# Designing a minibinder for E3 ubiquitin-protein ligase SINA-like 2

The target is E3 ubiquitin-protein ligase SINA-like 2 from Cardamine amara subsp. amara.

Target sequence: MVNDTNISGEESFHRHTMQRIFSMVKRRKVVNNGGDVVVQSGTLSELDLLDCPVCCNALSAPIFQCGNGHIACSSCCTKMRQKCPYCTLPIGNYRCRVIENLLEAITIPCRFTKNGCKQKFSYGKEVAHENECSFGWGYCPAPNCIYRCLHEDLHNHYKAKHKNTMKRFFLSR

Starting binder: DEVDLDFLVNADPKTFREAAIIINEAKAVKRKIKKIESSPDSNSPKSKARIRILRIILRNLLKKLKRIERKQ

A model of the two together, with the target as the first chain:
């Protein structure tokens, strides 16, 4: 079962969202049952290919690799003091230009296209827009609340439902 | 290692939205940590390295949130 995802809302995991977004790869032409020539497209089924394997955030240039080919984003290289967490070889000196070039070639539509948003972005650039998209929804920041609504209505929900509840966010556990 | 979220009740709309984004990122990081901890290979060196980095990211997100709180 897909974790705690609400069926009507979208999967709660960014990995499932990435799979649904990547559909515009031109691969080959095929003929459908009506005789039309169509360009067959595919989606990535492995979210790890486009996410940093350490922090799970979307990869963005610069992307680095160790001598054994393990990759990490720039911020993870710094946080790990330039040691690969999988093999301890140095990481953070050699960029992986092939993956950087691949990411530049990918165009991702806003996740709220079904709601009318027509914006498209380079891989990784859609996240900032989606946090502010007028067609989009967001989740309530209160601890243990799963409520979601349009971004502009979220504050009113927070005031109405969480004014007098426990509001501490804990790092541990 | 905690942040009081009472300041969000009366925050201006921009501050509320900025904080909400940070808090939801932190929730997602906590879910990733819990998922790794419940997996069969949770004690592997790879899993431990991922958890260590995710906790650093979480701590930095909480620092950002505390700065926003202090401005209120």
């Amino acid at each position: 079962m897909v974790n705690d995802t609400n069926i009507s809302g979208e999967e709660s995991f960014h990995r499932h969202t990435m799979q649904r977004i990547f559909s515009m790869v031109k691969r080959r032409k095929v003929v459908n049952n009506g005789g039309d020539v169509v360009v067959q497209s595919g989606t990535l089924s492995e979210l790890d290919l486009l996410d940093c394997p350490v922090c799970c955030n979307a990869l963005s240039a610069p992307i680095f690799q160790c001598g054994n080919g393990h990759i990490a984003c720039s911020s993870c290289c710094t946080k790990m003091r330039q040691k690969c967490p999988y093999c301890t070889l140095p990481i953070g000196n050699y960029r992986c230009r092939v993956i950087e070039n691949l990411l530049e070639a990918i165009t991702i539509p806003c996740r709220f296209t079904k709601n009318g948003c027509k914006q498209k972005f380079s891989y990784g650039k859609e996240v900032a827009h989606e946090n502010e998209c007028s067609f989009g929804w967001g989740y309530c920041p209160a601890p243990n609340c799963i409520y979601r609504c349009l971004h502009e209505d979220l504050h009113n929900h927070y005031k109405a439902k969480h004014k007098n509840t426990m509001k501490r966010f804990f790092l541990s556990r | 290692d905690e942040v009081d979220l009472d300041f969000l009740v009366n925050a201006d709309p921009k501050t509320f939205r900025e904080a909400a984004i940070i808090i939801n990122e932190a929730k997602a990081v906590k879910r990733k940590i819990k998922k790794i901890e419940s997996s069969p290979d949770s004690n592997s060196p790879k899993s431990k390295a991922r958890i260590r980095i995710l906790r650093i990211i979480l701590r930095n997100l909480l620092k950002k949130l505390k700065r926003i709180e202090r401005k209120q």

All structures and outcomes here are computed predictions, not laboratory measurements.

## The binder's strand and third helix

The first mutant combines Glu2Ser, Lys46Leu and Ile56Met. In the binder's strand, Glu2 forms a salt bridge with target Arg168; in its third helix, Lys46 and Ile56 touch target Tyr86 and Lys79, respectively.

This mutant's predicted affinity is higher than the starting binder's, and all three changes are kept. Ser2 hydrogen-bonds to target Arg168, which now pairs with binder Asp4. Met56 still meets target Lys79, while Leu46 adds target Pro85. Extra nonpolar packing may help, though no change is tested alone.

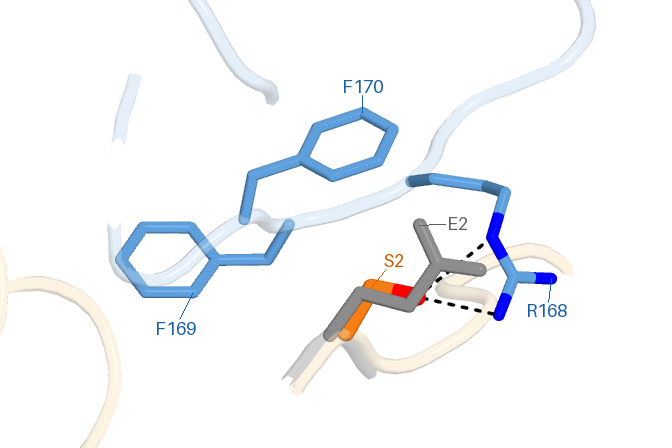
Glu2Ser beside target Arg168 and Phe170, with the old side chain gray, the new one orange and target residues blue. The close-ups each come from a single predicted structure, whose polar contacts are dashed; the text counts only contacts that most of the models share.

Next come Lys32Arg, Leu54His and Leu62Met. Second-helix Lys32 touches target Cys56 and hydrogen-bonds to Asn57, while third-helix Leu54 and Leu62 rest against target Cys55 and Leu171.

With these changes present, the binder's hold is predicted to tighten, and this becomes the best design so far. Arg32 and His54 both hydrogen-bond to the backbone of target Cys55, and Met62 spans target Phe169 and Leu171. Satisfying the loop's polar backbone plausibly contributes.

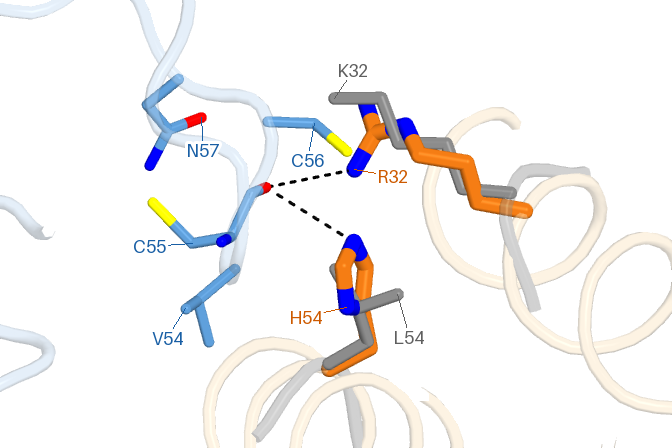
Lys32Arg and Leu54His beside target Val54 through Asn57.

## Around the target's C-terminal tail

The third mutant carries Asp1Ser, Ile21Val and Arg59Gln. Asp1 pairs backbone to backbone with target Leu171, which binder Arg59 only grazes, and Ile21 touches target Asn131.

Predicted affinity holds about level, and the changes are not kept. The contacts are essentially the same, suggesting that these positions tolerate some variation.

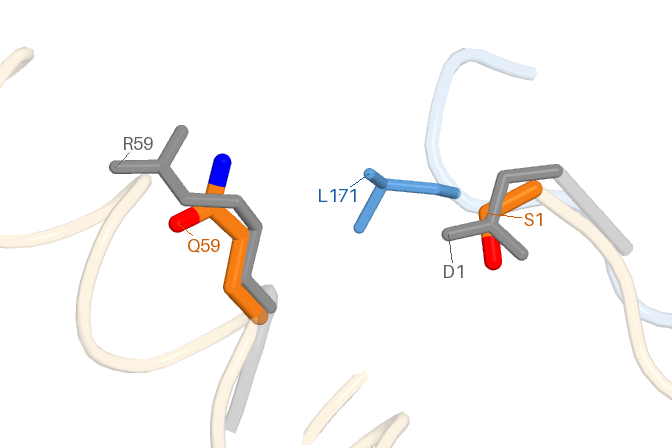
Asp1Ser and Arg59Gln around target Leu171.

Asp4Met, Ile23Val and Lys30Val follow. Asp4 pairs with target Arg168, and Ile23 lies against target Pro141 and Phe169. Lys30, in the second helix, hydrogen-bonds to the target backbone at Phe170 and Arg173.

Following these changes, the modelled complex shows impaired binding relative to the best design so far. Met4 touches target Met166 and Arg168 without a charge to offer, Val23 keeps its position's contacts, and Val30 merely brushes target Ser172. Binder Asp6 also loses its salt bridge to target Lys167. Lost polar contacts are the likely cost.

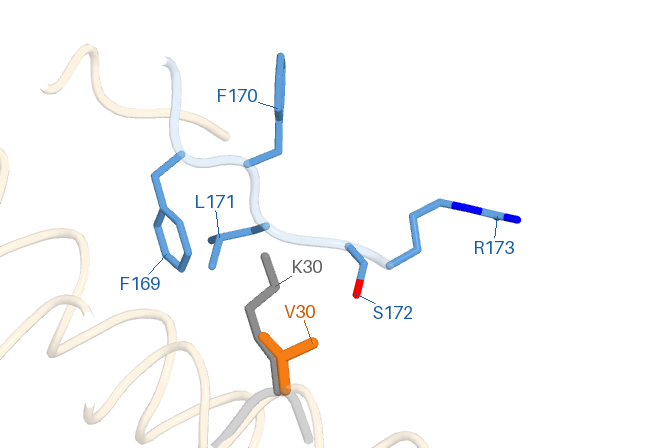
Lys30Val beside target Phe169 through Arg173.

Another mutant joins Asp1Gly, Asn24Ser and Lys30Arg. The original residues all bond to target backbone: Asp1 at Leu171, Asn24 at Tyr139, and Lys30 at Phe170 and Arg173.

Once these changes are made, the predicted interaction is undermined. Gly1 keeps its backbone bond but loses its packing, and the shorter Ser24 has no lasting contact. Arg30 reaches target Phe169 and Phe170 but not Arg173, so retaining a charge need not retain its geometry.

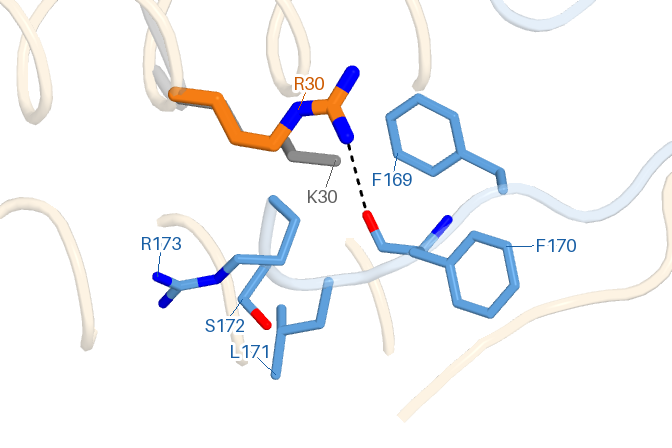
Lys30Arg with target Phe169, Phe170 and Arg173.

## The binder's helical faces

The sixth mutant introduces Arg17Asn, Asn24Phe and Ala49Val. Arg17 bonds to the backbone of target Asn131 and touches His151. Asn24 bonds to target Tyr139, and Ala49 sits against target Pro85.

Its predicted affinity is lower than that of the best design so far. Asn17 scarcely reaches target His151, Phe24 lies against target Tyr139 without a hydrogen bond, and Val49 adds target Met80. The new packing apparently fails to repay the lost bonds.

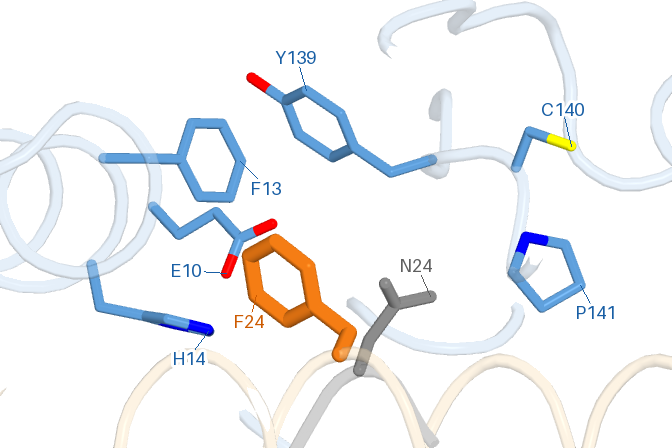
Asn24Phe near target Tyr139, Cys140 and Pro141.

Leu8Ile, Glu25Gln and Lys30Asp come next. First-helix Leu8 touches target Tyr158 and bonds through its backbone to target His155. Glu25 has no steady partner, while Lys30 holds the target's tail.

With these changes present, the binder's hold is expected to loosen greatly. Ile8 keeps the same partners and Gln25 gains none, but binder Leu5 loses its bond to target Tyr158 and binder Asp6 its salt bridge. Asp30 bonds to target Ser172 instead of the backbone. Unlike lysine, a carboxylate cannot donate hydrogen bonds to carbonyls, which may explain part of the loss.

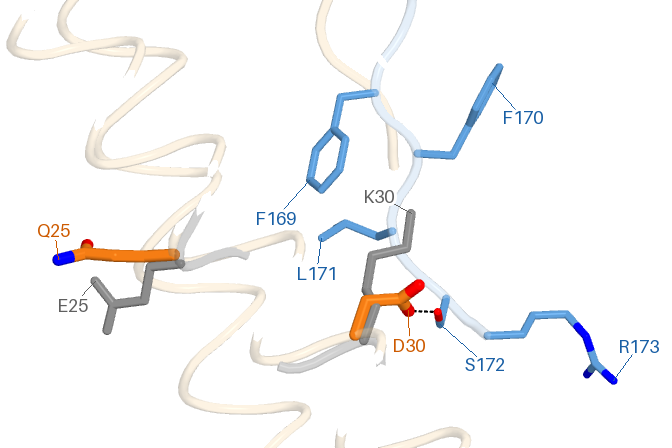
Lys30Asp and Glu25Gln with target Phe169 through Arg173.

The eighth mutant combines Leu8Ile, Ala49Val and Ile53Gln. Leu8 and Ala49 meet target Tyr158 and Pro85, while third-helix Ile53 nestles against target Val54 and Lys79.

As a result of these changes, computed affinity decreases sharply. Ile8 and Val49 retain those partners, but Gln53 only skims target Val54, and binder Arg52 loses its bond to the backbone of target Lys79. A polar amide probably suits this packing site poorly, although Leu8Ile may share the blame.

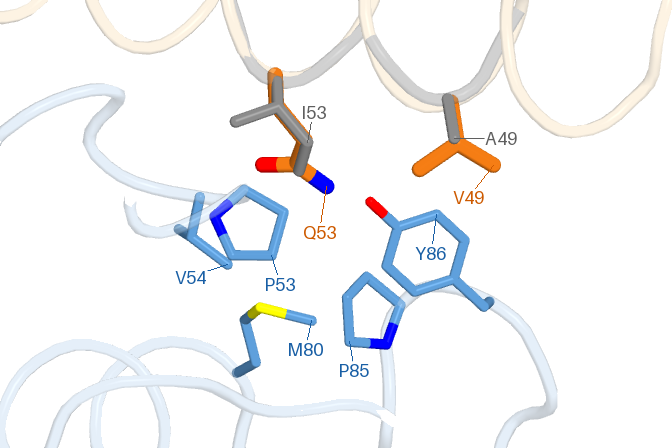
Ile53Gln and Ala49Val near target Val54, Met80 and Pro85, with the old binder superposed on the new pose.

Now consider Val3Leu, Leu8Tyr and Ala49Gly. Val3 pairs with the backbone of target Phe169, Leu8 leans on target Tyr158, and Ala49 on target Pro85.

Following these changes, the complex shows severely impaired binding in the prediction. Leu3 preserves the backbone pairing, but Tyr8 and Gly49 lose their packing. The salt bridges of binder Asp4 and Asp6 also vanish. One possibility is that the bulky tyrosine displaces the binder's N-terminal segment.

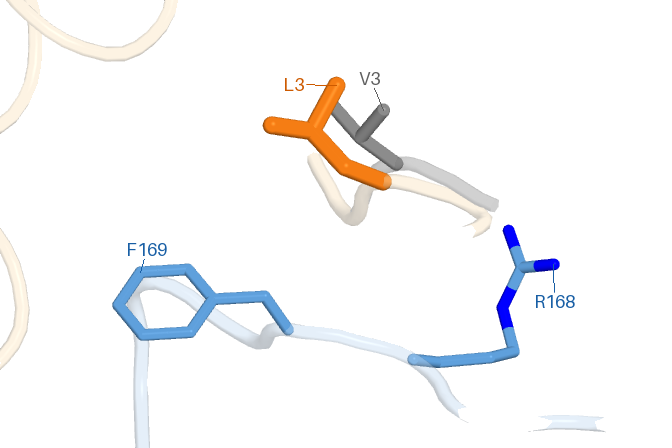
Val3Leu beside target Arg168 and Phe169.

The tenth mutant carries Leu8Ile, Lys27Arg and Leu58Ala. Leu8 touches target Tyr158, second-helix Lys27 bonds to the target backbone at Cys140 and Ala142, and Leu58 meets target Leu171.

Once these changes are made, the modelled interaction is badly undermined. Arg27 bonds to target Pro141 and Ala142, and Ala58 still touches target Leu171. Ile8 keeps its partners, yet binder Leu5 and Asp6 lose contacts. Every mutant replacing Leu8 fares much worse, hinting that leucine's shape matters, though none isolates it.

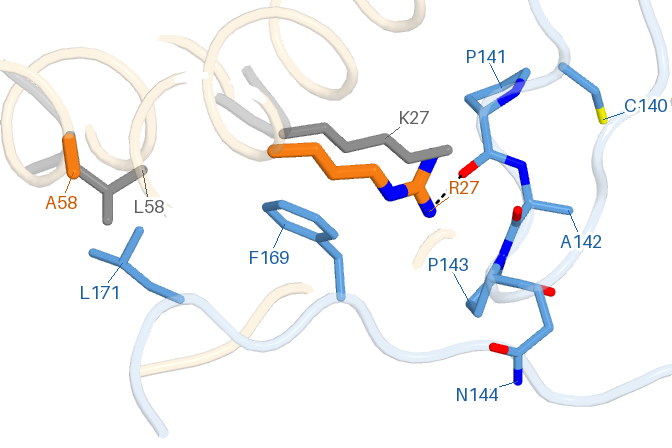
Lys27Arg and Leu58Ala with target Cys140 through Asn144, Phe169 and Leu171.

## The binder's N-terminal segment and its neighbours

Leu5Ile, Phe16Val and Arg50Gln are tried together. Leu5 fits against target Pro143, Lys167 and Phe169, and Phe16 against target Pro141, Leu154, His155 and Tyr158. Arg50 bonds to the backbone of target Pro53.

Compared with the best design so far, this mutant's predicted affinity is lower. Gln50 preserves its position's contacts, but Ile5 loses target Pro143 and Phe169, and Val16 loses target Pro141 and Tyr158. Both nearby salt bridges disappear. The β-branched replacements seem to fill these hydrophobic sites less well.

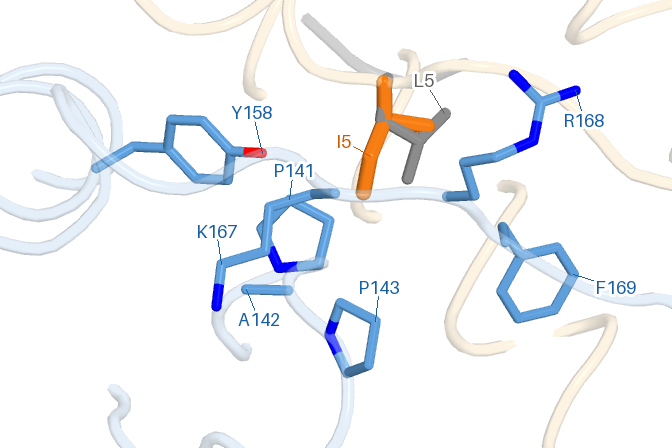
Leu5Ile among target Pro143, Tyr158, Lys167 and Phe169.

The twelfth mutant has Asp4Phe, Asp6Glu and Arg52Ala. The aspartates pair with target Arg168 and Lys167, and Arg52 bonds to the backbone of target Lys79.

With these changes present, the binder's hold is predicted to loosen. Phe4 and Glu6 both touch target Met166, but neither forms a salt bridge, and Ala52 makes no steady contact. Glutamate's failure to pair suggests that the placement of the charge matters.

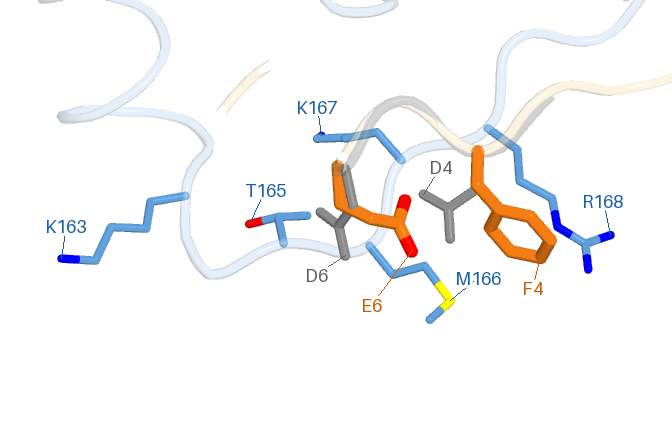
Asp4Phe and Asp6Glu beside target Met166, Lys167 and Arg168.

Asp6His, Lys27Leu and Lys30Gln replace three charged residues. Asp6 pairs with target Lys167, while the binder's two lysines bond to the target's Cys140–Ala142 loop and its tail.

As a result, predicted affinity decreases. His6 makes only glancing contacts, Leu27 touches target Phe169 but cannot hydrogen-bond to the loop, and Gln30 retains target Phe170 without Arg173. Binder Asp4 also loses its salt bridge. The thinner polar network is the probable cause.

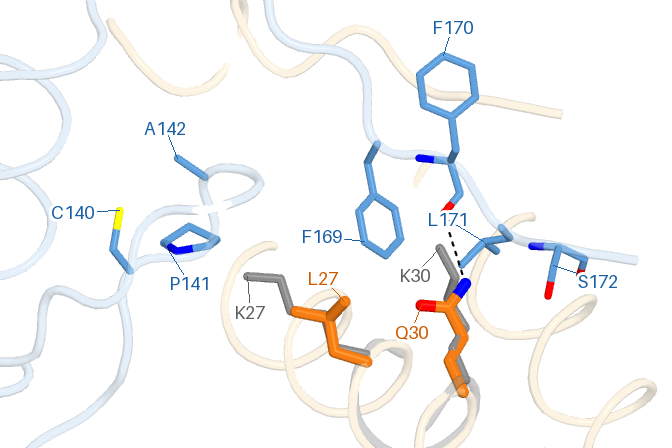
Lys27Leu and Lys30Gln with target Cys140 through Ala142 and Phe169 through Ser172.

Next are Ser2Gly, Val9Ala and Leu58Phe. Ser2 contacts target Arg168 and Phe170, Val9 rests on target Tyr158 and Lys163, and Leu58 on target Leu171.

Following these changes, the modelled complex shows impaired binding. Gly2 loses target Phe170, while Ala9 keeps the same partners. Phe58 adds target Phe169 and Phe170, but target Leu171 loses its bond to binder Asp1 and its contact with binder Met62. The larger ring may crowd the tail, and glycine may slacken the strand.

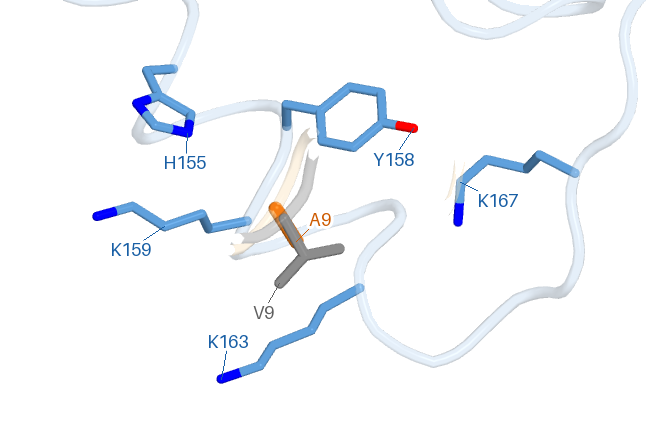
Val9Ala near target His155, Tyr158 and Lys163.

The fifteenth mutant combines Asp1Tyr, Phe16Tyr and Ala49Leu. Asp1 pairs with target Leu171, Phe16 occupies the patch around target Leu154, and Ala49 touches target Pro85.

Once these changes are made, the computed interaction is weakened. Tyr1 keeps the same contacts, Tyr16 adds a bond to the backbone of target Leu154, and Leu49 adds target Met80. Binder Asp6 trades its salt bridge for a backbone bond, but otherwise the contacts do little to explain the decline.

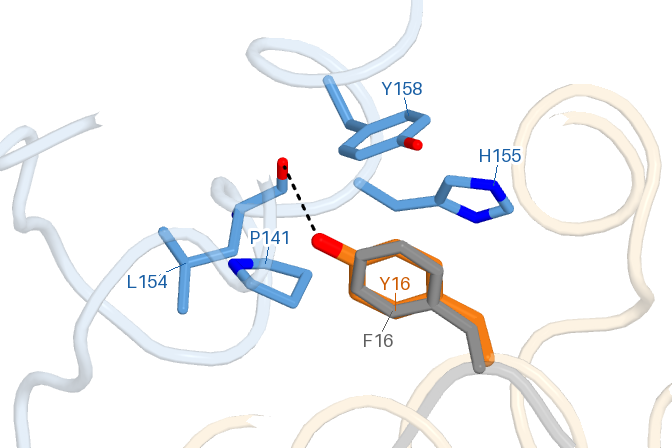
Phe16Tyr among target Pro141, Leu154, His155 and Tyr158.

## The whole interface

The best design overall is the second mutant, carrying Glu2Ser, Lys32Arg, Lys46Leu, Leu54His, Ile56Met and Leu62Met. Its interface is confidently modelled, and its predicted binding is far better than the starting binder's.

Final binder: DSVDLDFLVNADPKTFREAAIIINEAKAVKRRIKKIESSPDSNSPLSKARIRIHRMILRNLMKKLKRIERKQ

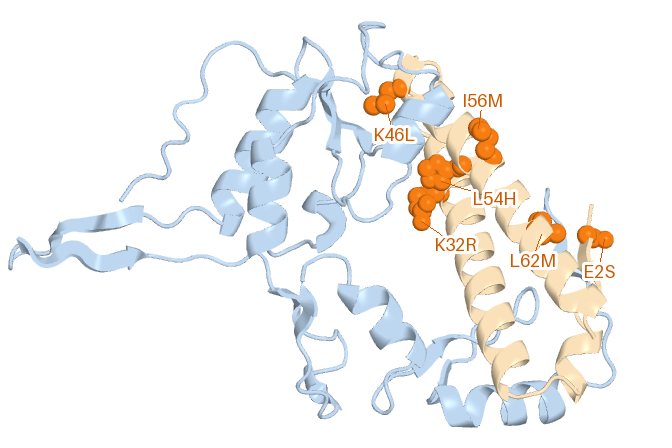
The final complex, with the target pale blue, the binder pale orange and side chains that differ from the start as orange spheres.

The predictions favor a binder whose N-terminal backbone pairs with target Phe169 and Leu171, with aspartates at binder positions 4 and 6 facing target Arg168 and Lys167. Hydrophobic Leu5, Leu8 and Phe16 cover the surface around target Pro141, Pro143 and Tyr158. Hydrogen-bond donors Asn24, Lys27, Lys30, Arg32 and His54 engage the target's backbone, while the binder's Leu46, Ala49, Ile53, Leu58 and Met62 supply nonpolar packing.

Because the changes come in groups, these preferences remain inferences. Binder positions 21 and 59 appear tolerant of modest changes. The predictions argue against replacing Leu8, shrinking Phe16, making position 53 polar, or giving up salt bridges and bonds to the target's backbone for extra bulk.